An isoleucine near the start of a short helix marked the binding site on the pilus protein PilZ from Alphaproteobacteria. It belonged to a small nonpolar patch, with charged residues farther along the helix and a loop alongside. An 85-residue minibinder was varied against this surface, and each mutant was compared with the reference, the best design up to that point. Structures and outcomes alike came from computation, not experiment.

Target sequence: MASTGKQLYENAAQEDRSAPRERISIPASLRASGGKGYQTVVRDLSMSGFSATAMSRIHPGTYCWLTLPGMESMAAKVIWWDEGMVGCAFENLIAPIIYEDLMVRWRLKGWLGKSEG

Starting binder sequence: SLNDSPAFRELRTKMMLRVDDGEDGKKIVEEYKKAVKEGKVTAEMIRKIIEEFEKAAKKSSSKGLKASLLKYKEILEKVLKEIEQ

Predicted structure:
Amino acid sequence: MASTGKQLYENAAQEDRSAPRERISIPASLRASGGKGYQTVVRDLSMSGFSATAMSRIHPGTYCWLTLPGMESMAAKVIWWDEGMVGCAFENLIAPIIYEDLMVRWRLKGWLGKSEG
Amino acid sequence: SLNDSPAFRELRTKMMLRVDDGEDGKKIVEEYKKAVKEGKVTAEMIRKIIEEFEKAAKKSSSKGLKASLLKYKEILEKVLKEIEQ
Repeated sequence: MASTGKQLYENAAQEDRSAPRERISIPASLRASGGKGYQTVVRDLSMSGFSATAMSRIHPGTYCWLTLPGMESMAAKVIWWDEGMVGCAFENLIAPIIYEDLMVRWRLKGWLGKSEG
Repeated sequence: SLNDSPAFRELRTKMMLRVDDGEDGKKIVEEYKKAVKEGKVTAEMIRKIIEEFEKAAKKSSSKGLKASLLKYKEILEKVLKEIEQ
């Protein structure tokens, strides 16, 4: 059984105690270097990285920019792409208090992103 | 990581939700003051979090996020001011 980049990324993230990963659904915009921005959904978020939907393959090592609702764009680097998902590492950690605000908004109020109207 | 306690995290979560829903800070300030009197939150913890809100607000280019962070900071500043009186 061979480890993938996704598996290696997840193993490393599990050992990172300074940036716990949380399952979440945040509608966002993602733009890979040289491409157009598109709508995505962030599925996992930590202070050091994220995973999000990406229907077209994005090569590992590609720079990208994630824009969460109400936030400035955040620079990141693609670590893996697999089966319609991309995993990225932020170039700069999200400030802890910003991460807390995001978790409050989207973990506790994530129901706002569900189709209600 | 934040200089923190479970009680302070819970109060911050409630503050963020209530301010986001349009509540003014008067009741929130009173809740923090009570927690300080009970020893669940300290002035030093509050000062550290104020610094974090200030740093995050300075780095934010989003008007909405900056405004929210400054509102949270202002509430905590009022708590410090009132516990010193």

In the starting model, that isoleucine, the target's I97, lay against binder residues L2, E52 and F53, while its neighbor I98 met the binder's A56, L65 and L69. The binder's first helix covered target V104 with T13, M16 and L17, flanked by salt bridges from R12 and D20. A binder loop carrying S61 and S62 faced the target's G70, M71 and E72.

## Mutant 1: R12D+S61A

With R12D+S61A in place, the binder was predicted to fall far short of the reference. Binder R12 had formed a salt bridge with target E100, and S61 had hydrogen-bonded to target E72. The mutant could not be placed reliably. Aspartate would face a like charge and alanine lacks a hydroxyl, so either swap could have contributed.

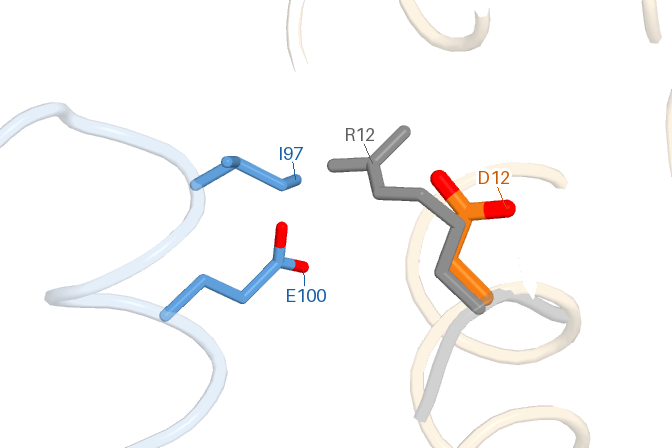
R12D is overlaid on the earlier pose near target I97 and E100, with the old side chain gray, the new one orange and target residues blue. Throughout, dashed lines are the polar contacts of just the one model drawn; only those that persist from model to model count as bonds in the text.

## Mutant 2: R12V+S60R

Following R12V+S60R, predicted binding was greatly reduced, and no dependable complex emerged. Valine could not replace the salt bridge to target E100, suggesting that avoiding repulsion was not enough. However, binder S60, which had only grazed target E72, became much larger at the same time.

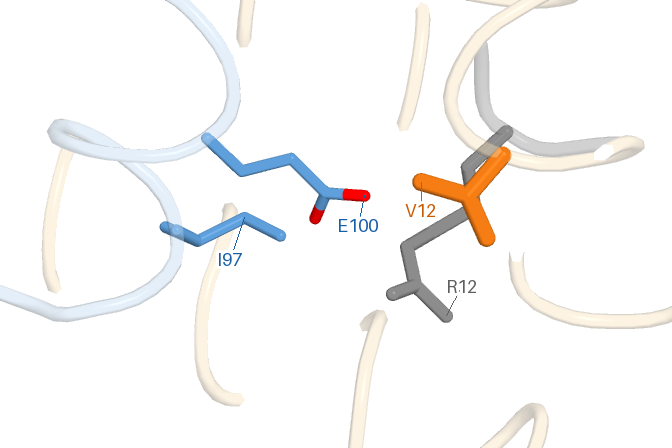
R12V is superimposed on the earlier pose beside target I97 and E100.

## Mutant 3: S62H

S62H was judged better in the calculation. The binder's loop serine had hydrogen-bonded to the backbone of target G70, whereas histidine rested against both G70 and M71. The ring's broader surface apparently outweighed the loss of that bond and of a backbone hydrogen bond between binder S61 and target E72. This mutant became the reference.

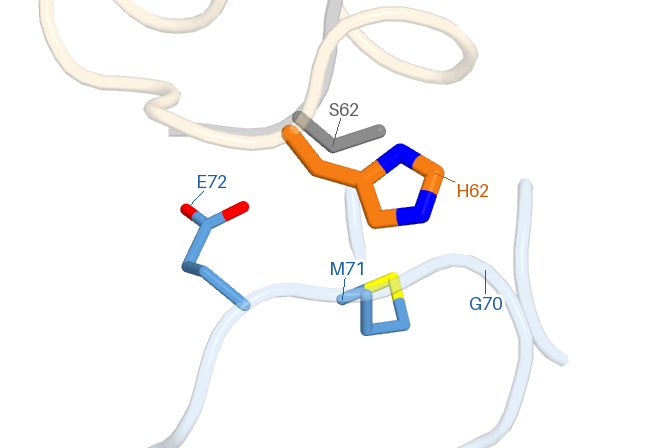
S62H is shown with target G70, M71 and E72.

## Mutant 4: D21L+Y72E

The modelled interaction of D21L+Y72E lost much of the reference's strength, and its geometry was uncertain. Binder D21, in helix 1, had no steady partner, but binder Y72, in helix 4, had hydrogen-bonded to target D101. Glutamate would set one carboxylate near another, a plausible liability that this pair did not isolate.

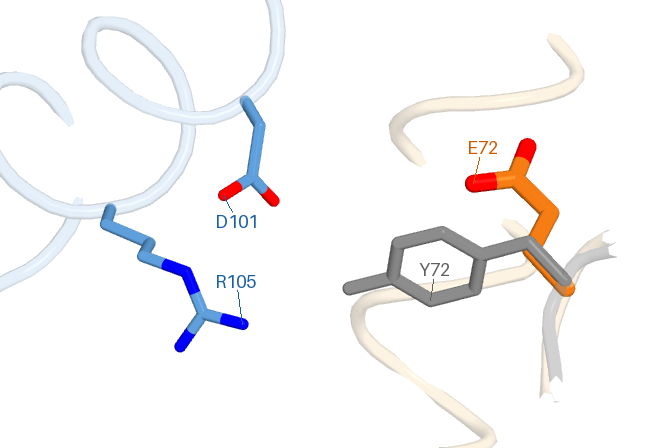
Y72E is overlaid on the earlier pose near target D101 and R105.

## Mutant 5: A56W

For A56W, the computed verdict was a large loss. The alanine in binder helix 3 had fitted against target I98, and the mutant found no convincing placement. The bulky indole probably could not enter a space suited to a methyl group.

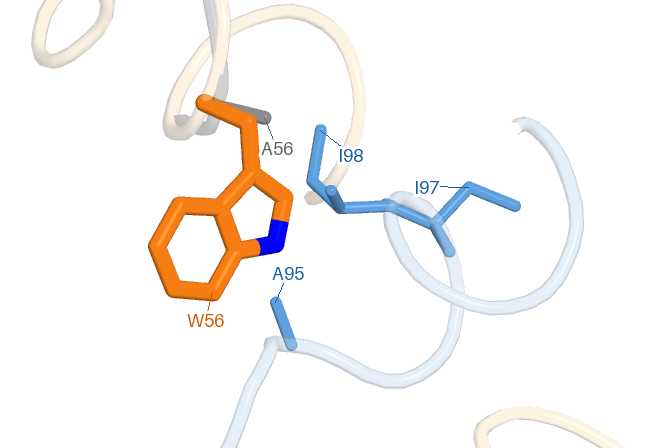
A56W is laid onto the earlier pose beside target A95, I97 and I98.

## Mutant 6: D4E

The D4E binder was expected to be far looser than the reference. D4, in the binder's opening loop, had made no persistent contact with the target, yet adding one methylene left the complex poorly defined. The contacts did not explain this result.

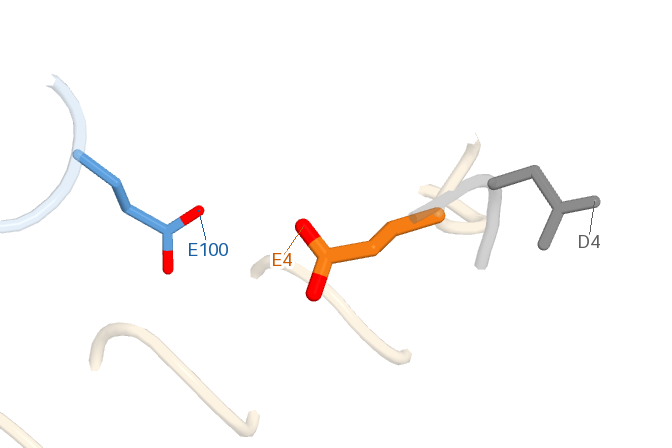
D4E is superimposed on the earlier pose with target E100.

## Mutant 7: D20A+L69S

Carrying D20A+L69S, the binder performed far below the reference in the prediction. Alanine removed the salt bridge from helix 1 to target R105, and serine in helix 4 scarcely reached target I98, which leucine had covered. The reference's hydrogen bond from binder S60 to target E72 also disappeared. New packing of binder R12 on target I97 and binder Y72 on target D101 evidently did not compensate.

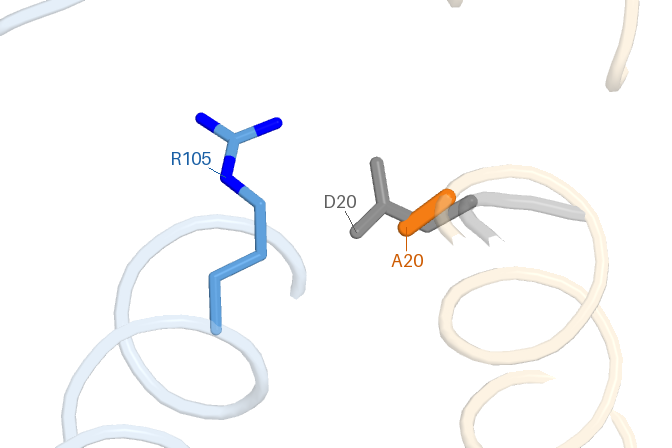
D20A is shown with target R105.

## Mutant 8: L2M+E52Y

After L2M+E52Y, computed binding dropped sharply. Binder L2 had touched target P96, and E52, in binder helix 3, had lain along target I97. Both replacements could in principle pack on nonpolar surfaces, but no reliable arrangement resulted, perhaps because one or both had the wrong shape.

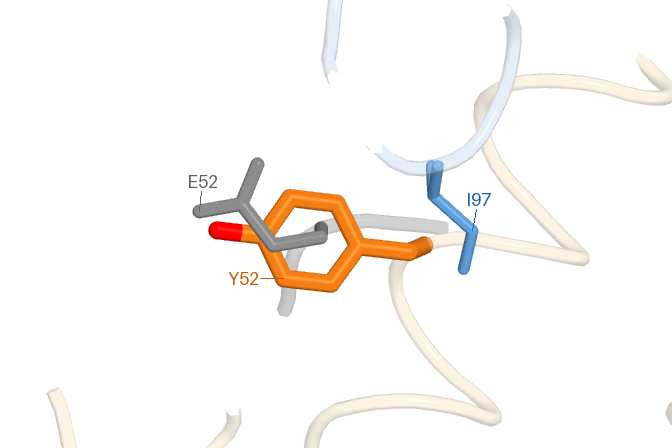
E52Y is shown beside target I97.

## Mutant 9: R12M+M16K

R12M+M16K was predicted to be far worse, with no trustworthy binding geometry. Methionine gave up the charge that paired binder R12 with target E100. Binder M16 had spanned target E100, D101 and V104; lysine might have complemented the two acids, but burying its charge beside valine could be costly. The two effects could not be separated.

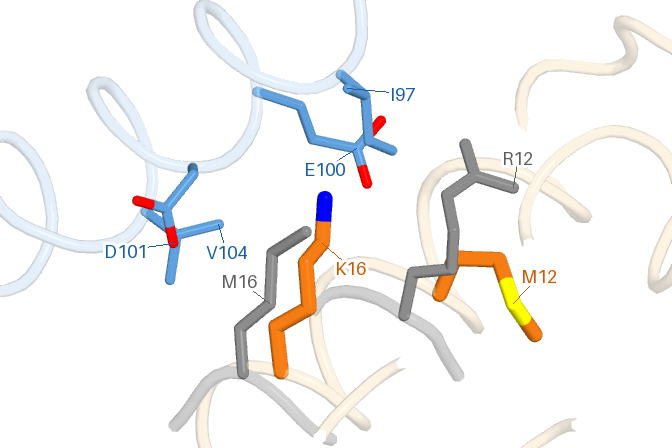
M16K and R12M are overlaid on the earlier pose with target I97, E100, D101 and V104.

## Mutant 10: D21L+H62Y

The interaction made by D21L+H62Y was modelled as much weaker than that of the reference. Binder position 21 still lacked a steady partner. Tyrosine at binder position 62 kept histidine's contact with target G70 but lost M71, and binder S60 lost its hydrogen bond to target E72, against which binder S61 now leaned. The larger ring may have shifted the loop, although D21L, also present in mutant 4, could have been responsible.

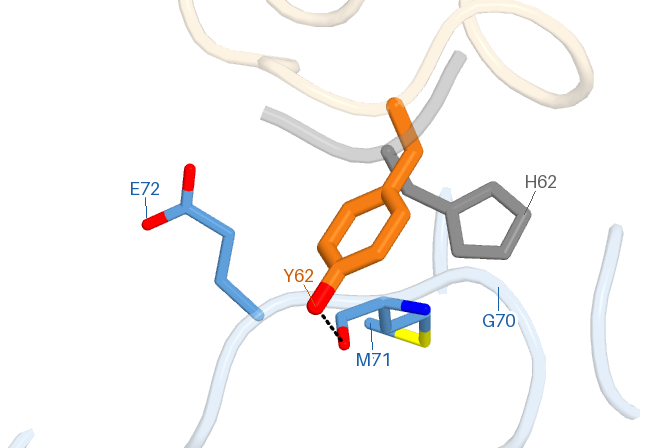
H62Y is shown with target G70, M71 and E72.

## Mutant 11: L2R+D21N

L2R+D21N registered a predicted loss. Binder L2 had rested on target P96, whereas arginine found no lasting contact. Binder position 21 was unengaged before and after, so the missing nonpolar contact with the proline ring was the likelier cause.

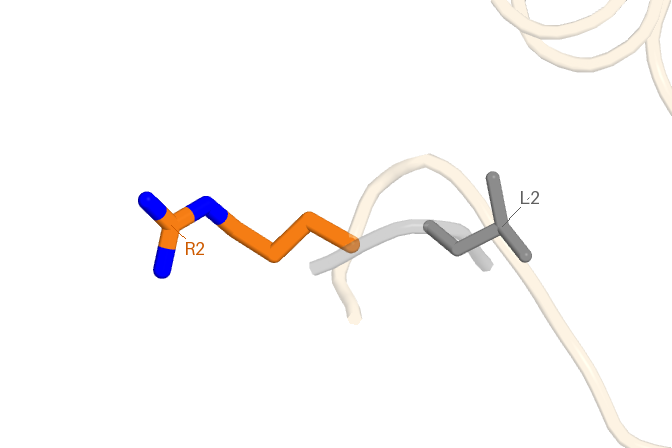
L2R is shown with the old binder laid onto the new pose and no target residue near enough to draw.

## Mutant 12: R12W

R12W was expected to leave the binder far looser than the reference, and its position on the target was unresolved. This swap isolated binder position 12. Tryptophan offered ample surface but no positive charge for target E100, supporting the inference that the salt bridge also mattered in the aspartate, valine and methionine mutants.

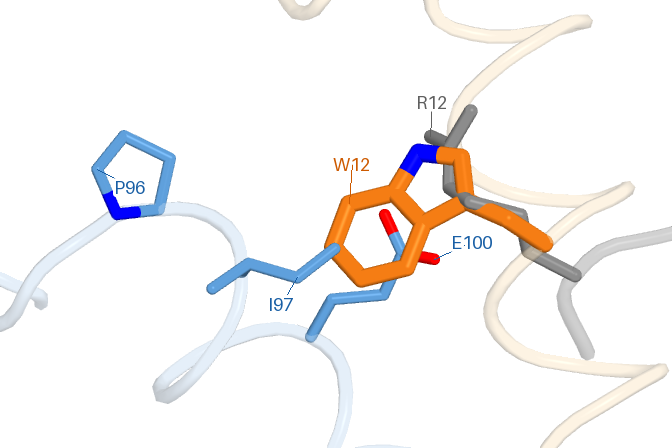
R12W is laid onto the earlier pose near target P96, I97 and E100.

## Mutant 13: M16I+S60T

With M16I+S60T, the binder was predicted to outperform the reference. Isoleucine kept methionine's packing on target D101 and V104 while giving up E100, and threonine preserved the loop's hydrogen bond to target E72. Binder D21 also gained a salt bridge to target K109. That bridge or the less flexible, branched side chains may have helped, but neither swap could be credited alone. Both joined H62 in the new reference.

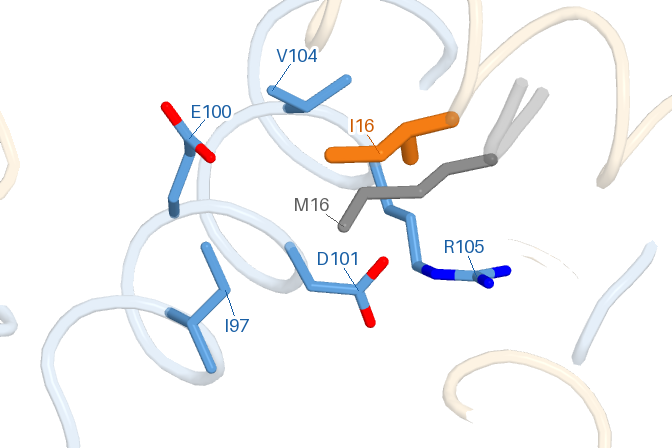
M16I is shown among target I97, E100, D101, V104 and R105.

## Mutant 14: E52N+A56L

Following E52N+A56L, modelled binding was severely reduced, and no clear docking arrangement remained. Asparagine shortened the binder side chain that had lain on target I97, while leucine enlarged the one facing target I98. Crowding at position 56 would agree with A56W, though E52N may have added to the loss.

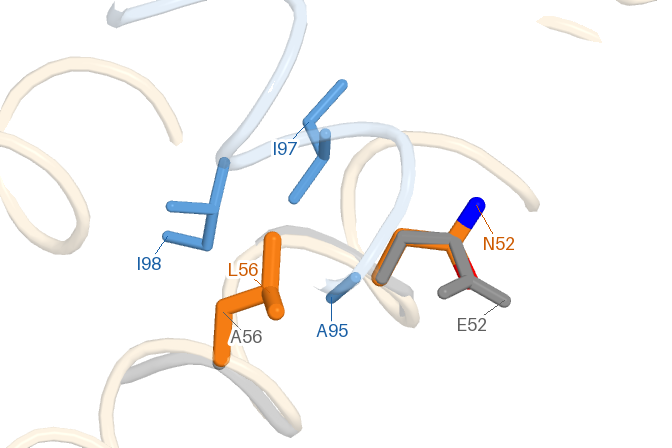
A56L and E52N are superimposed on the earlier pose beside target A95, I97 and I98.

## Mutant 15: I16Y+H62N

I16Y+H62N came out better in the prediction. Tyrosine lay across target E100, D101 and V104 and added a hydrogen bond to E100, its ring and hydroxyl seemingly suiting this partly nonpolar, partly acidic surface. Asparagine in the binder loop retained contact with target M71 but not G70. Although binder D20 and D21 lost salt bridges to target K109, the pair was carried forward as the reference, with each swap's share unknown.

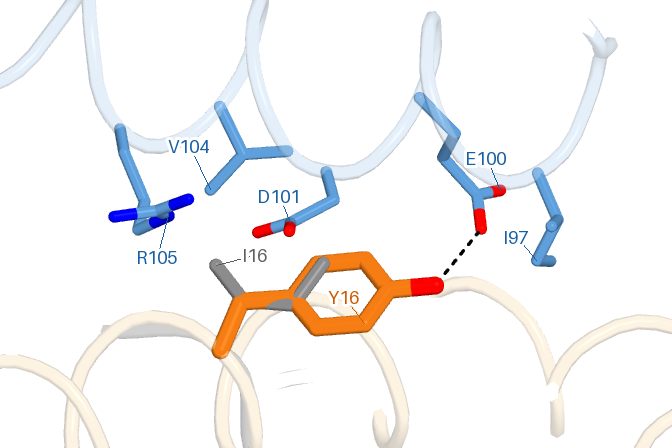
I16Y is shown with target I97, E100, D101, V104 and R105.

## Mutant 16: L65I+Y72L

The computed interaction of L65I+Y72L weakened greatly, leaving no credible model of the complex. In binder helix 4, L65 had contacted target I98, and Y72 had both packed against and hydrogen-bonded to target D101. Leucine could not supply that bond, and isoleucine's different branching may have disturbed the fit at position 65.

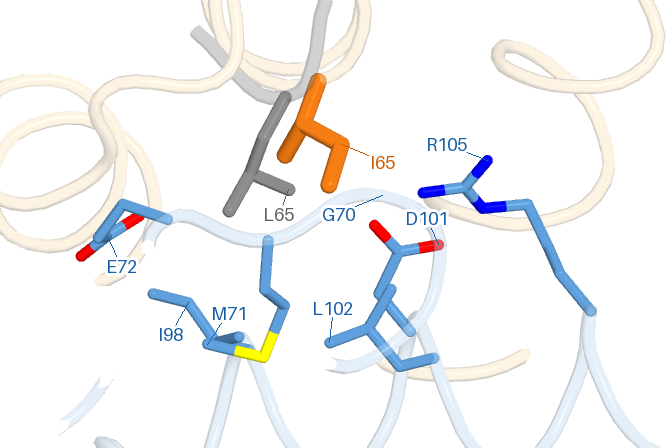
L65I is overlaid on the earlier pose among target residues including M71, I98, D101 and L102.

## Mutant 17: T13H

The predicted verdict on T13H was a heavy loss. Binder T13 had touched target V104; histidine kept that contact and added packing and a hydrogen bond with target E100. These contacts did not account for the outcome, although strain or the cost of burying a polar ring might have contributed.

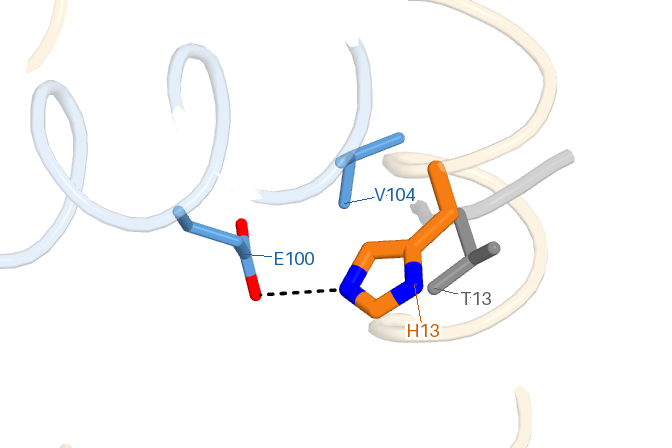
T13H is shown beside target E100 and V104.

## Mutant 18: Y16Q

The Y16Q binder was expected to hold far more loosely than the reference and could not be positioned with confidence. Glutamine could in principle donate a hydrogen bond to target E100, but lacked the ring that had covered E100, D101 and V104. Since methionine and isoleucine had also served here, nonpolar bulk appeared to be the main requirement.

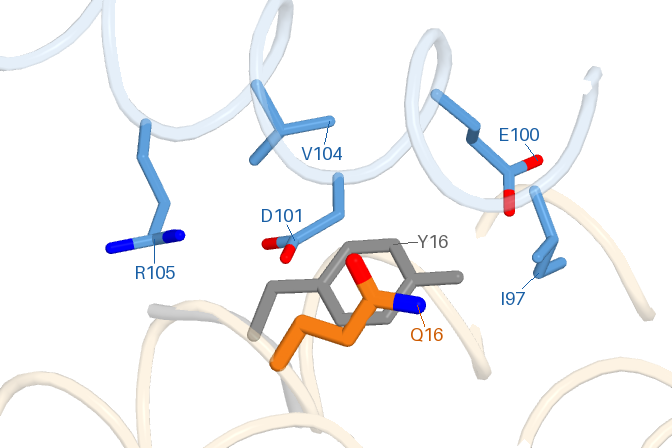
Y16Q is laid onto the earlier pose with target I97, E100, D101, V104 and R105.

## What the target wanted from a binder

The best design was mutant 15, which differed from the start by M16Y+S60T+S62N. It ranked far above the starting binder in the predictions, and its interface was modelled with confidence.

Final binder sequence: SLNDSPAFRELRTKMYLRVDDGEDGKKIVEEYKKAVKEGKVTAEMIRKIIEEFEKAAKKTSNKGLKASLLKYKEILEKVLKEIEQ

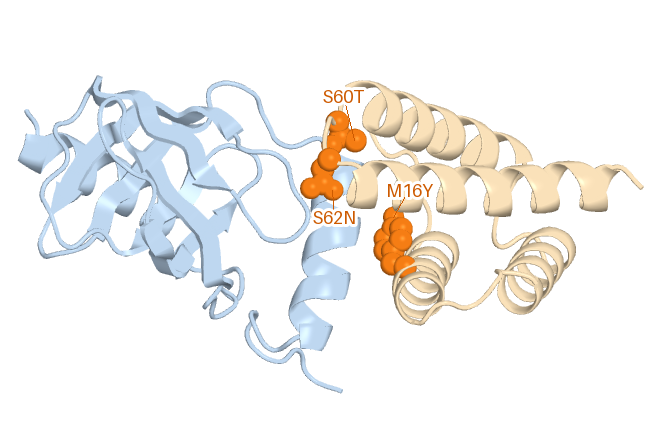
The final complex is shown with the target pale blue, the binder pale orange and side chains that differ from the start as orange spheres.

The predictions favored a close fit around the target's P96, I97 and I98, supplied by binder L2, I49, E52, F53, A56 and L65. Position 56 did best when small, and leucines were retained at 2, 65 and 69, although those were changed only in paired swaps.

Farther along the target helix, the favored binder covered V104 with T13, Y16 and L17 and gave the nearby charges specific partners: binder R12 for target E100, binder D20 for target R105, and binder Y72 for target D101. Binder position 16 called for a substantial nonpolar body, with tyrosine adding a hydrogen bond. At the target loop, the better designs offered E72 a small hydroxyl side chain from binder position 60 and reached M71 with histidine or asparagine at position 62.

The predictions disfavored replacing binder R12, enlarging A56, and introducing glutamine at 16, histidine at 13 or even glutamate at 4. Paired swaps also argued, less directly, against lysine at 16, leucine at 21, tyrosine at 62, and acidic replacements facing the target's E100 and D101.